# Mutations at the interface of a minibinder and a cofactor biosynthesis protein

The starting design is a 67-residue minibinder that rests two helices and an acidic loop against its target, a dinitrogenase iron-molybdenum cofactor biosynthesis domain-containing protein from Thermohalobacteraceae. All structures and binding effects described here are computed predictions, not experimental observations.

Target sequence: MKICFTSTGETMESKLDPRFGRCKYFIIYDTETKEHKTVENSGAISAHGAGVSAAQQVEEAGVDVVITGKLGPNAMNILSAANINGFSGNQVSLEENLKLYEEGKLEKITKPGKAHHGM

Starting binder sequence: QTEEEYRERQETKRRYIRLLRRIAARRGTAESTRIAERALREAESGGFDDDDEPTEEEEERLRRERQ

Folding the sequences together gives this model.
């Protein structure tokens, strides 16, 4: 299973980035191999379409789960259509969020956030 | 600037539609397919809303343009 985290930095020790479309990095963790891959979010600085771009990048990476802060309506539609489950992570390291996810302690995102003024 | 923003919004809309069509063609679950088809109908009828968060500078600029 592959889990995508939105991250402020390049390692699993980095803090979760609560922004989905404008996070600095995606970190894709494989629960079977326990390896991770770090991808710089190419859409983070785009004037428009950051949420759609991020959802496309995540969908194309073939992940099963996203752990982030909030999802906008368009990103939520893409991820839901692709059977990718979103979970709301905490403002702690990715390693800590992974543990919380495996313990069933993160909340599943079931409704999109309102289109954010700053998202 | 307004025309550039419109063009970029249309590019985002086209990417969104293309992606949802590709996902729908893969035939996931019945629910995932319904989600994709509903989102496509909404976007194709002119209901697309680019959900990007503007920067603080962009919000300030927009406020000034309305005055």
């Amino acid at each position: 299973m592959k889990i995508c985290f939105t991250s402020t930095g390049e390692t699993m020790e980095s803090k979760l980035d609560p922004r989905f479309g404008r996070c600095k990095y995606f970190i894709i963790y494989d629960t079977e191999t326990k390896e991770h891959k770090t991808v710089e979010n190419s859409g983070a600085i785009s004037a428009h379409g950051a949420g759609v771009s991020a959802a496309q990048q995540v969908e194309e990476a073939g992940v099963d789960v996203v752990i982030t802060g909030k999802l906008g309506p368009n990103a939520m539609n893409i991820l839901s259509a692709a059977n990718i489950n979103g979970f709301s992570g905490n403002q702690v390291s990715l390693e800590e969020n992974l543990k919380l996810y495996e313990e069933g302690k993160l909340e599943k995102i079931t409704k999109p956030g309102k289109a954010h003024h700053g998202m | 600037q307004t025309e550039e923003e419109y063009r970029e919004r249309q590019e985002t809309k086209r990417r969104y539609i293309r992606l949802l069509r590709r996902i729908a063609a893969r035939r996931g679950t019945a629910e995932s397919t319904r989600i994709a088809e509903r989102a496509l109908r909404e976007a194709e009828s002119g209901g697309f809303d680019d959900d990007d968060e503007p920067t603080e500078e962009e919000e300030e600029r927009l406020r000034r343009e309305r005055q």

The binder's first helix lays Thr12, Tyr16, Leu19, Leu20 and Ile23 along a largely nonpolar target surface that includes Val52, Ile78 and Ala81. Binder Arg22 and Arg26 form salt bridges at target Glu59 and Glu60. The second helix covers target Asn77, Ser80 and Ala81, while the acidic loop reaches Asn74 and the target's own Arg22.

Each candidate mutates the binder and is compared with the parent sequence, the best design up to that point.

## Serine 32 to methionine

Binder Ser32, in the second helix, rests against target Ala81. The mutation to methionine is predicted to be neutral for binding and is not kept. The longer side chain also reaches target Ala82 and Asn83, but extra contact at this edge appears to add little.

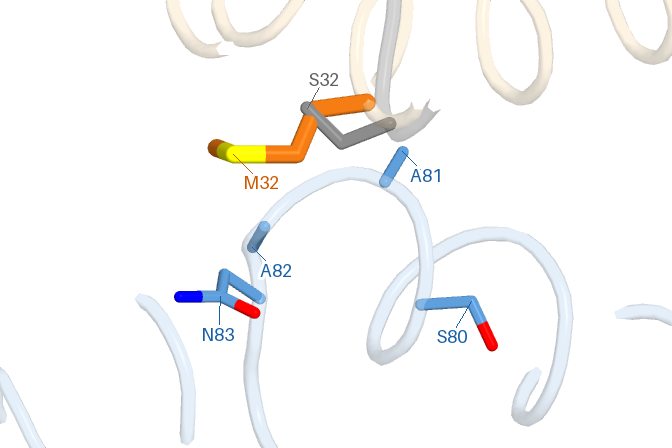
Serine 32 to methionine beside target Ala81 to Asn83, with the old side chain gray, the new one orange and target residues blue. In every panel, a dashed line is a polar contact in that particular model; the description keeps to bonds found in a majority of the models.

## Tyrosine 16 to phenylalanine, leucine 19 to phenylalanine, isoleucine 23 to tyrosine and isoleucine 35 to leucine

These helical residues cover the target surface around Val52, Ile78 and Ala81, and Tyr16 hydrogen-bonds to target Asn77. Relative to the parent sequence, predicted affinity is greatly lowered, and the candidate is dropped. It cannot be placed reliably on the target, so its contacts are unknown. The added rings at positions 19 and 23 may overfill a closely fitted surface.

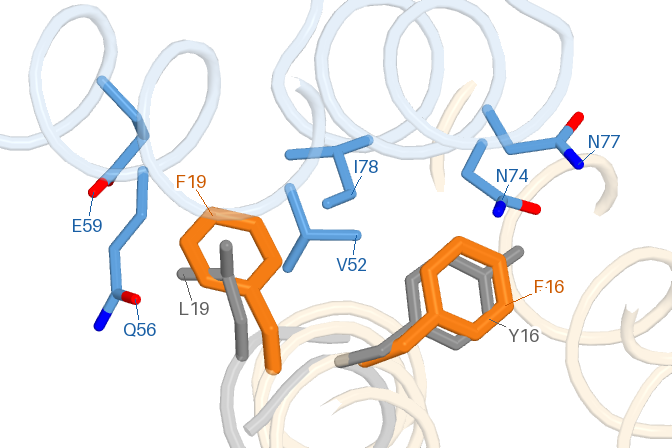
Tyrosine 16 and leucine 19 to phenylalanine, with target Val52, Gln56, Asn77 and Ile78.

## Glutamate 8 to serine

Glu8, early in the first helix, lies against target His48. The mutation leaves the modelled stability of the complex about unchanged and is set aside. Serine still touches His48, suggesting that this contact needs neither length nor negative charge.

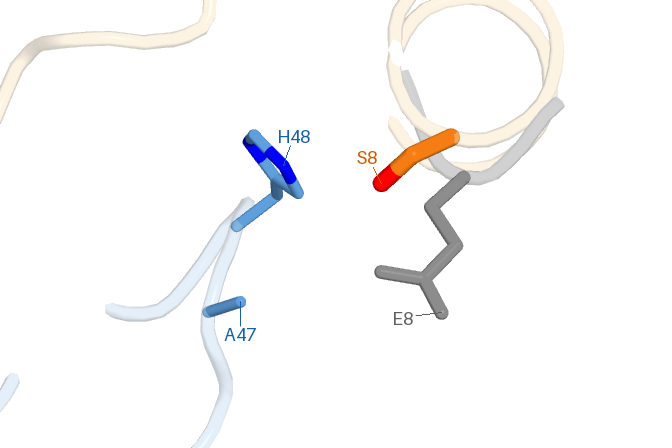
Glutamate 8 to serine, with target Ala47 and His48.

## Tyrosine 16 to phenylalanine and aspartate 51 to threonine

Tyr16 sits among target Val52, Asn74 and Ile78 and bonds to Asn77, while binder Asp51 only grazes target Ala115 and His116. The pair is predicted to be destabilizing for binding and is discarded. Phenylalanine preserves the packing but lacks the hydroxyl for the hydrogen bond, and binder Arg22 loses its salt bridge to target Glu59. The missing hydroxyl is a plausible cause, though neither mutation is tested alone.

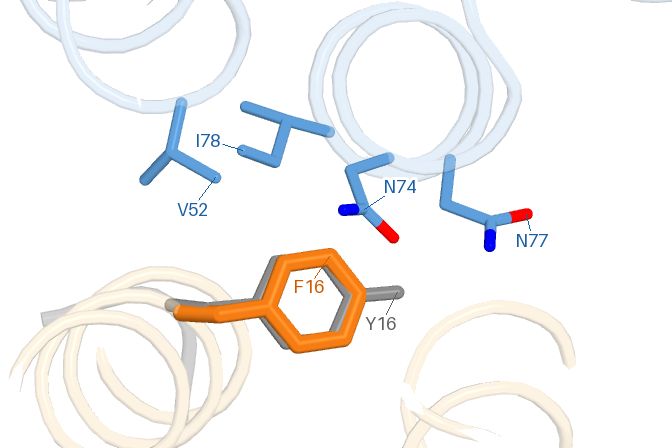
Tyrosine 16 to phenylalanine, with target Val52, Asn74, Asn77 and Ile78.

## Proline 54 to leucine

Consider Pro54, which lies in the acidic loop and only brushes target His116. With leucine here, predicted affinity is raised, and the candidate becomes the parent sequence. Leu54 lies against target Arg22. Binder Asp51 gains hydrogen bonds to target Asn74 and the Ala75 backbone, while binder Asp52 loses its bond to target Gly51. Because proline restricts the backbone, its removal may let the loop settle more favorably.

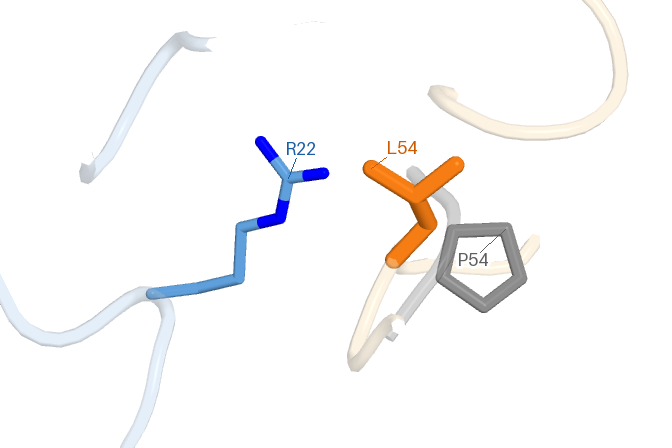
Proline 54 to leucine near target Arg22, with the old binder laid onto the new pose.

## Tyrosine 16 to methionine and glutamate 53 to arginine

Tyr16 both touches and bonds to target Asn77, and loop residue Glu53 now bonds to the backbone of target Phe20 and Gly21. In the prediction, the mutations destabilize the complex, so the parent sequence stands. Met16 keeps the other packing but loses Asn77, and Arg53 merely skims target Ala47 and His48. The loss at Asn77 again suggests a role for the tyrosine hydroxyl, although the charge reversal could contribute.

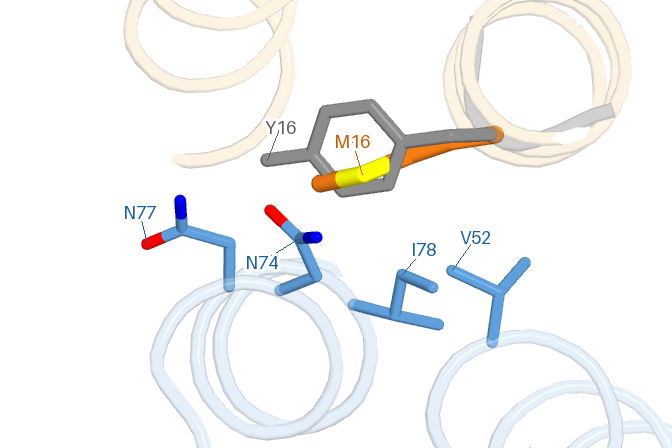
Tyrosine 16 to methionine, with target Val52, Asn74, Asn77 and Ile78.

## Isoleucine 23 to leucine and glutamate 53 to tyrosine

Ile23 contacts target Glu59, Ala81 and Ala82, while Glu53 holds the target backbone at Phe20 and Gly21. The computed verdict is neutral for binding, and neither mutation is retained. Leu23 keeps the same partners, as suits a similar aliphatic side chain, and Tyr53 moves to target His48. The bonds made by Glu53 thus seem replaceable.

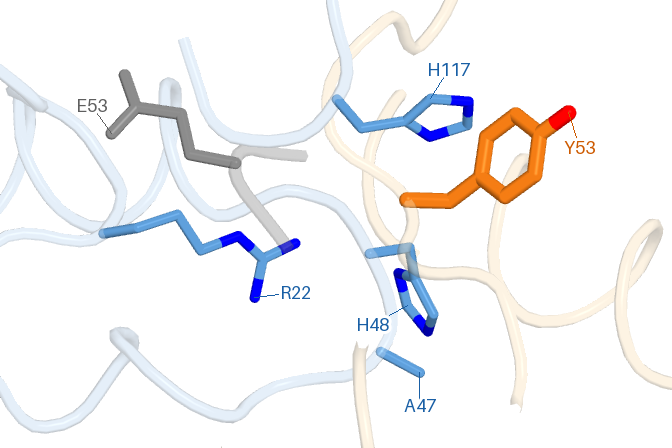
Glutamate 53 to tyrosine, with target Arg22, His48 and His117 and the old binder laid onto the new pose.

## Serine 32 to arginine and aspartate 51 to tryptophan

Ser32 touches target Ala81. Asp51 nestles against target Gly72 and Pro73, bonding to Asn74 and the backbone of Asn74 and Ala75. Predicted affinity falls far below that of the parent sequence, which is kept. Arg32 adds contact with target Asn83, while Trp51 stays near Gly72 and Pro73 without the hydrogen bonds. A small carboxylate suits the exposed amides at the start of this target helix, so its loss is a likely, though not isolated, cause.

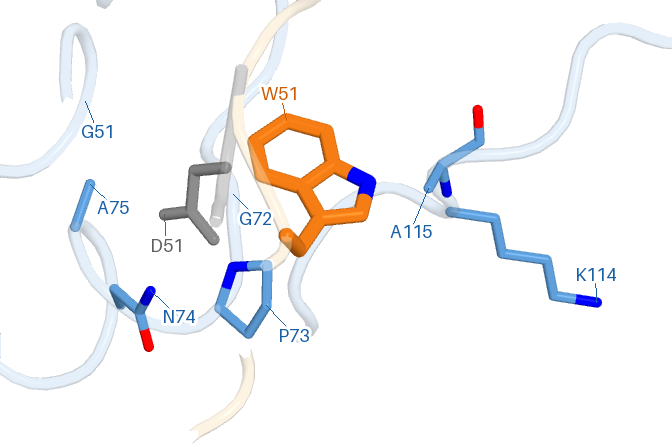
Aspartate 51 to tryptophan, with target Gly72 to Ala75 and Ala115.

## Arginine 15 to glutamine and threonine 55 to aspartate

Arg15, in the first helix, lies on target Val52 and Ser53 and bonds to Gln56. Loop residue Thr55 has no lasting target contact. Together the mutations are predicted to stabilize the complex, and both enter the parent sequence. Gln15 retains only the Val52 contact, and Asp55 remains unengaged, so the contacts do not explain the gain.

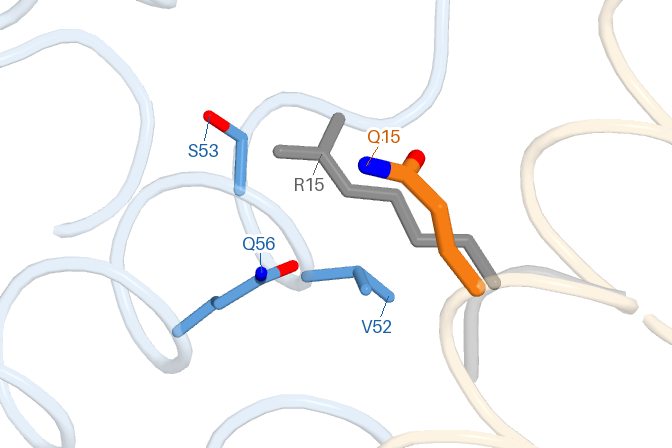
Arginine 15 to glutamine, with target Val52, Ser53 and Gln56.

## Arginine 27 to glycine, glycine 28 to arginine, serine 32 to glycine and aspartate 49 to glutamate

Arg27 and Gly28, in the loop after the first helix, do not consistently meet the target. Ser32 touches target Ala81, and the Asp49 backbone bonds to target Asn74. The set is predicted to be stabilizing for binding and is carried forward.

Arg28 and Gly32 make only glancing contacts, and Glu49 keeps the backbone bond. The unmutated binder Thr29 now touches and hydrogen-bonds to target Asn83. The new glycine pattern may let the turn approach the target, but no single mutation can be credited.

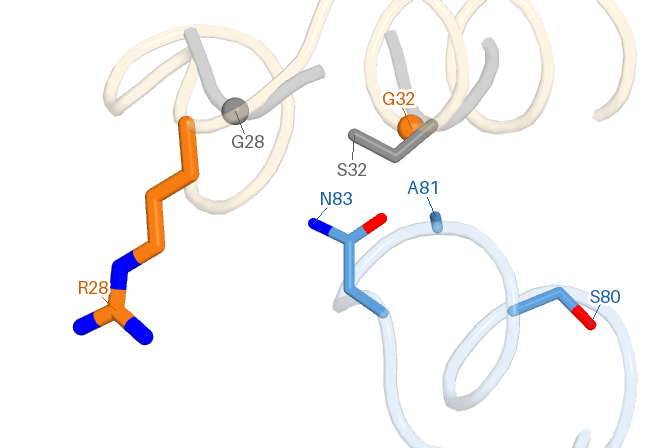
Serine 32 to glycine and glycine 28 to arginine, with target Ser80, Ala81 and Asn83.

## Glycine 32 to leucine

Consider Gly32, which lightly contacts target Ser80, Ala81 and Asn83. With leucine, predicted affinity is neither clearly raised nor lowered, and glycine stays. Leu32 rests on Asn83 while binder Thr29 lets go of it, which suggests an even trade.

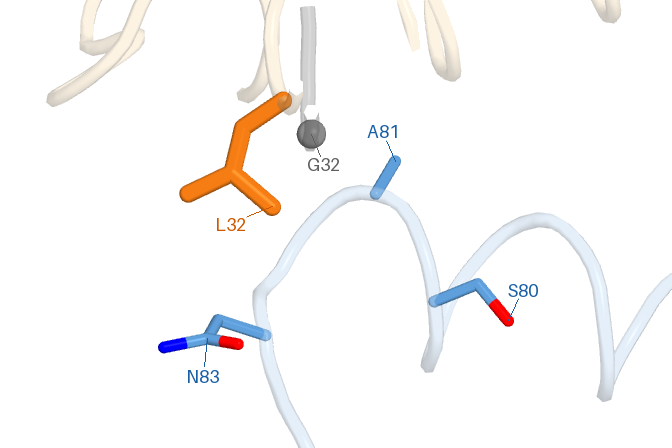
Glycine 32 to leucine, with target Ser80, Ala81 and Asn83.

## Glycine 32 to serine and aspartate 50 to glutamate

Gly32 sits loosely by target Ala81, and loop residue Asp50 bonds to the backbone of target Gly49. The modelled outcome is a less stable complex, and the pair is dropped. Ser32 bonds to the Ala81 backbone, and Glu50 keeps its bond while reaching target His48. However, binder Thr29 releases target Asn83. That loss, or a poorer fit of the longer acid, may outweigh the additions.

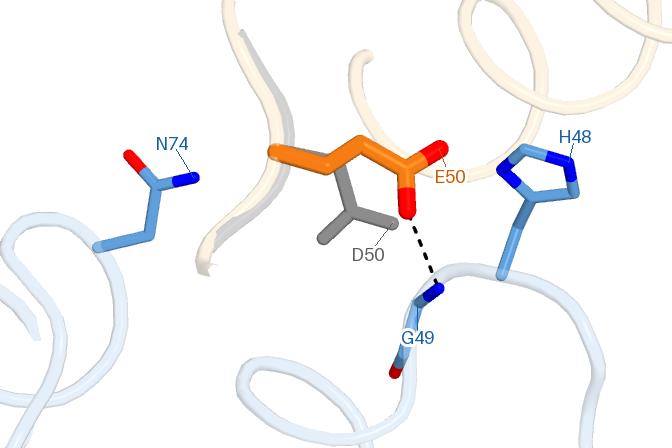
Aspartate 50 to glutamate, with target His48, Gly49 and Asn74.

## Glutamate 49 to aspartate and leucine 54 to proline

Both mutations restore starting residues. Glu49 bonds through its backbone to target Asn74, and Leu54 now only grazes target His117. The reversion is predicted to be destabilizing for binding and is not adopted. The binder shifts, separating Asp50 from target Gly49 and Asp51 from target Gly72 and Pro73, although binder Asp52 moves onto the latter pair. This fits the idea that proline holds the loop in a less favorable shape.

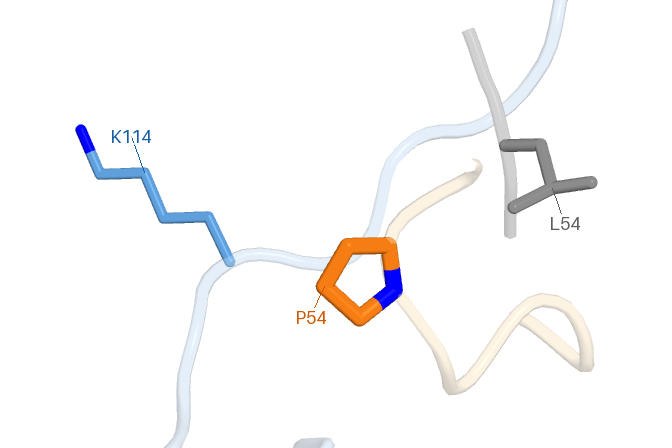
Leucine 54 to proline near target Lys114, with the old binder laid onto the new pose.

## Threonine 2 to serine, threonine 12 to alanine, arginine 26 to glutamine and arginine 61 to alanine

In the first helix, Thr12 fits against target Gly49 and Val52, and Arg26 pairs with target Glu59. Binder Thr2 and Arg61 lack steady partners on the target. Predicted affinity is sharply lowered, leaving the parent sequence in place. Ala12 touches target His48 instead, and uncharged Gln26 scarcely reaches Glu59. The lost packing and salt bridge probably matter, in unknown proportions.

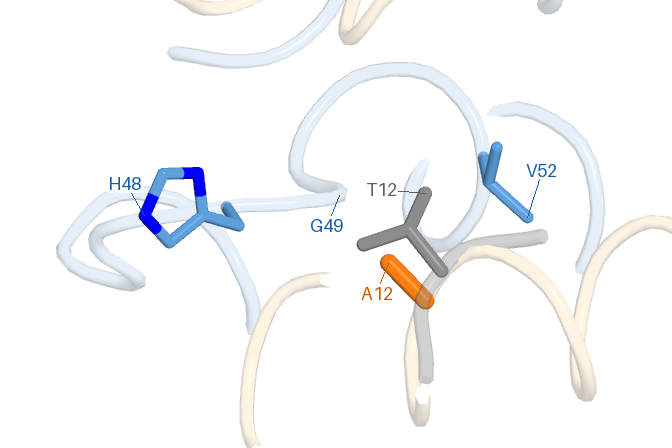
Threonine 12 to alanine, with target His48, Gly49 and Val52.

## Glutamate 8 to proline, leucine 54 to lysine, glutamate 58 to glutamine and arginine 61 to valine

Glu8 contacts target His48 and Leu54 brushes target His117, while Glu58 and Arg61 in the binder's third helix are unengaged. The mutations are computed to destabilize the complex and are discarded. Pro8 still meets His48 and the others make no lasting contact, so the interface offers little explanation. Proline and valine may weaken their helices.

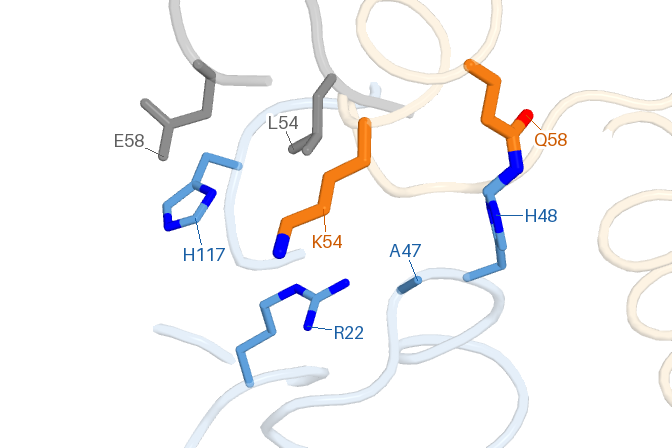
Leucine 54 to lysine and glutamate 58 to glutamine, with target Arg22, His48 and His117.

## Glycine 32 to valine, aspartate 50 to tyrosine, aspartate 52 to glutamine and glutamate 58 to histidine

Asp50 bonds to target Gly49, and Asp52 pairs with target Arg22 and bonds to the Gly118 backbone. Binder Gly32 makes only light contact, and Glu58 none that persists. The predicted verdict is strongly destabilizing for binding, and the set is rejected. The binder shifts, Tyr50 and Gln52 disengage, and Val32 replaces Thr29 against target Asn83. Removing these loop carboxylates probably costs important anchors.

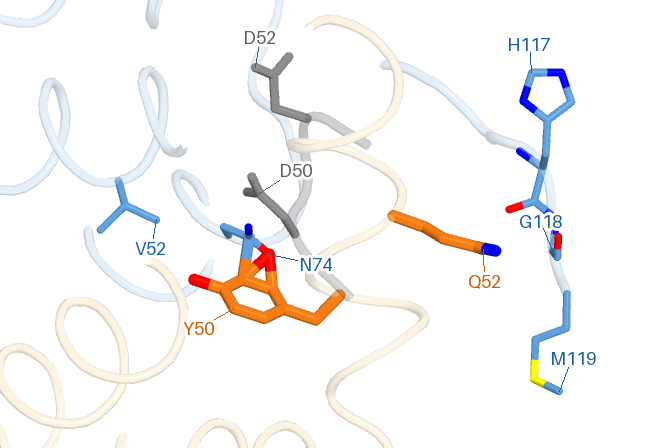
Aspartate 52 to glutamine and aspartate 50 to tyrosine, with target Asn74, His117 and Gly118 and the old binder laid onto the new pose.

## Leucine 54 to asparagine

Leu54 has only marginal contact with target His117. With asparagine, predicted affinity is about level with the parent sequence, which is retained. Asn54 finds no steady partner, suggesting that the earlier gain here owes more to removing proline than to leucine's packing.

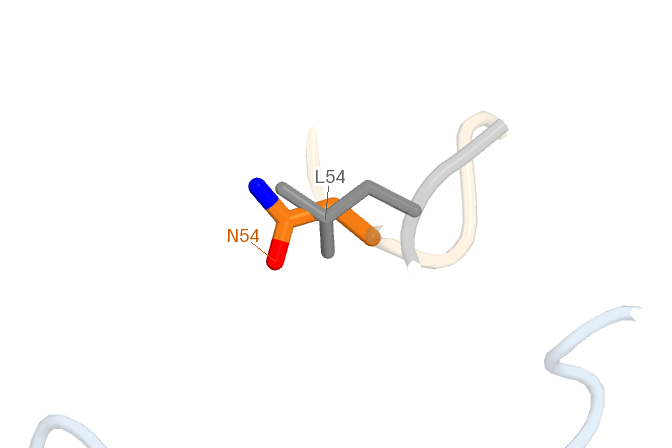
Leucine 54 to asparagine, with the old binder laid onto the new pose and no target residue close enough to draw.

## Glycine 32 to tyrosine and aspartate 50 to alanine

Gly32 skims target Asn83, and the Asp50 side chain bonds to the target Gly49 backbone. The pair is predicted to destabilize the complex greatly and is not kept. The binder shifts, Tyr32 takes over Asn83 from Thr29, and Ala50 holds Gly49 only through its own backbone. Either the bulky ring or the missing carboxylate could drive the rearrangement.

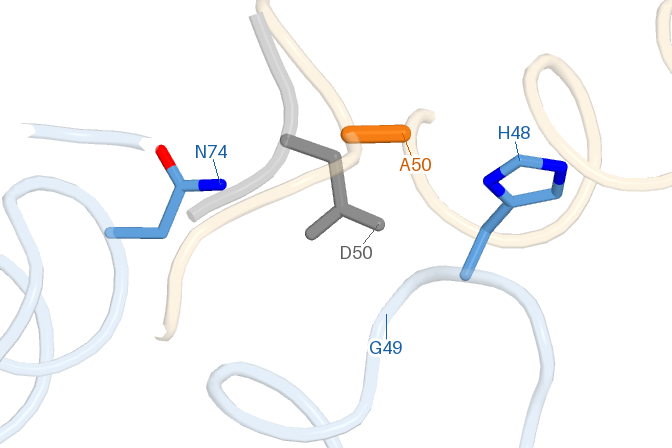
Aspartate 50 to alanine, with target His48, Gly49 and Asn74.

## The resulting design

The best design carries arginine 15 to glutamine, arginine 27 to glycine, glycine 28 to arginine, serine 32 to glycine, aspartate 49 to glutamate, proline 54 to leucine and threonine 55 to aspartate. Its interface is confidently modelled, and its predicted binding is far better than that of the starting design.

Final binder sequence: QTEEEYRERQETKRQYIRLLRRIAARGRTAEGTRIAERALREAESGGFEDDDELDEEEEERLRRERQ

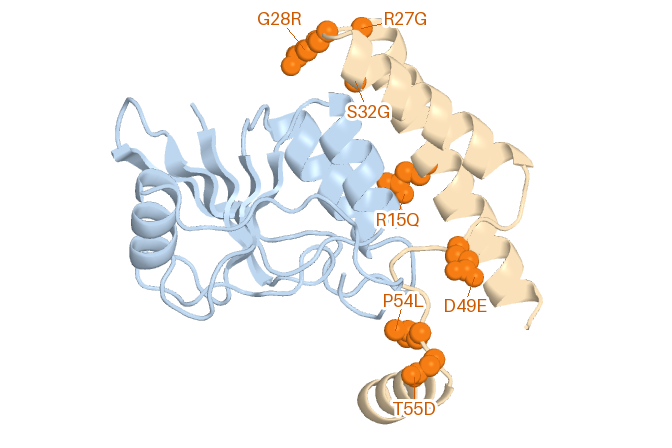
The final complex, with the target pale blue, the binder pale orange and side chains that differ from the start as orange spheres.

## What the target favors

On the binder's helices, the predictions favor tyrosine at position 16, with its ring on target Val52 and Ile78 and its hydroxyl at Asn77. They favor keeping Thr12 and aliphatic residues at 19, 20, 23 and 35, flanked by arginines at 22 and 26 facing target Glu60 and Glu59. Candidates that add rings at 19 and 23, or replace Thr12 and Arg26, fare much worse.

In the acidic loop, the predictions favor aspartates at 50, 51 and 52, which engage target Gly49, the helix start at Asn74 and Ala75, and Arg22, respectively. Replacing them is best avoided, although that evidence comes from combined mutations. Proline is disfavored at binder position 54, where leucine and asparagine serve about equally. Position 32 tolerates several side chains, but added bulk there brings no predicted gain, and glycine appears to leave room for binder Thr29 to meet target Asn83.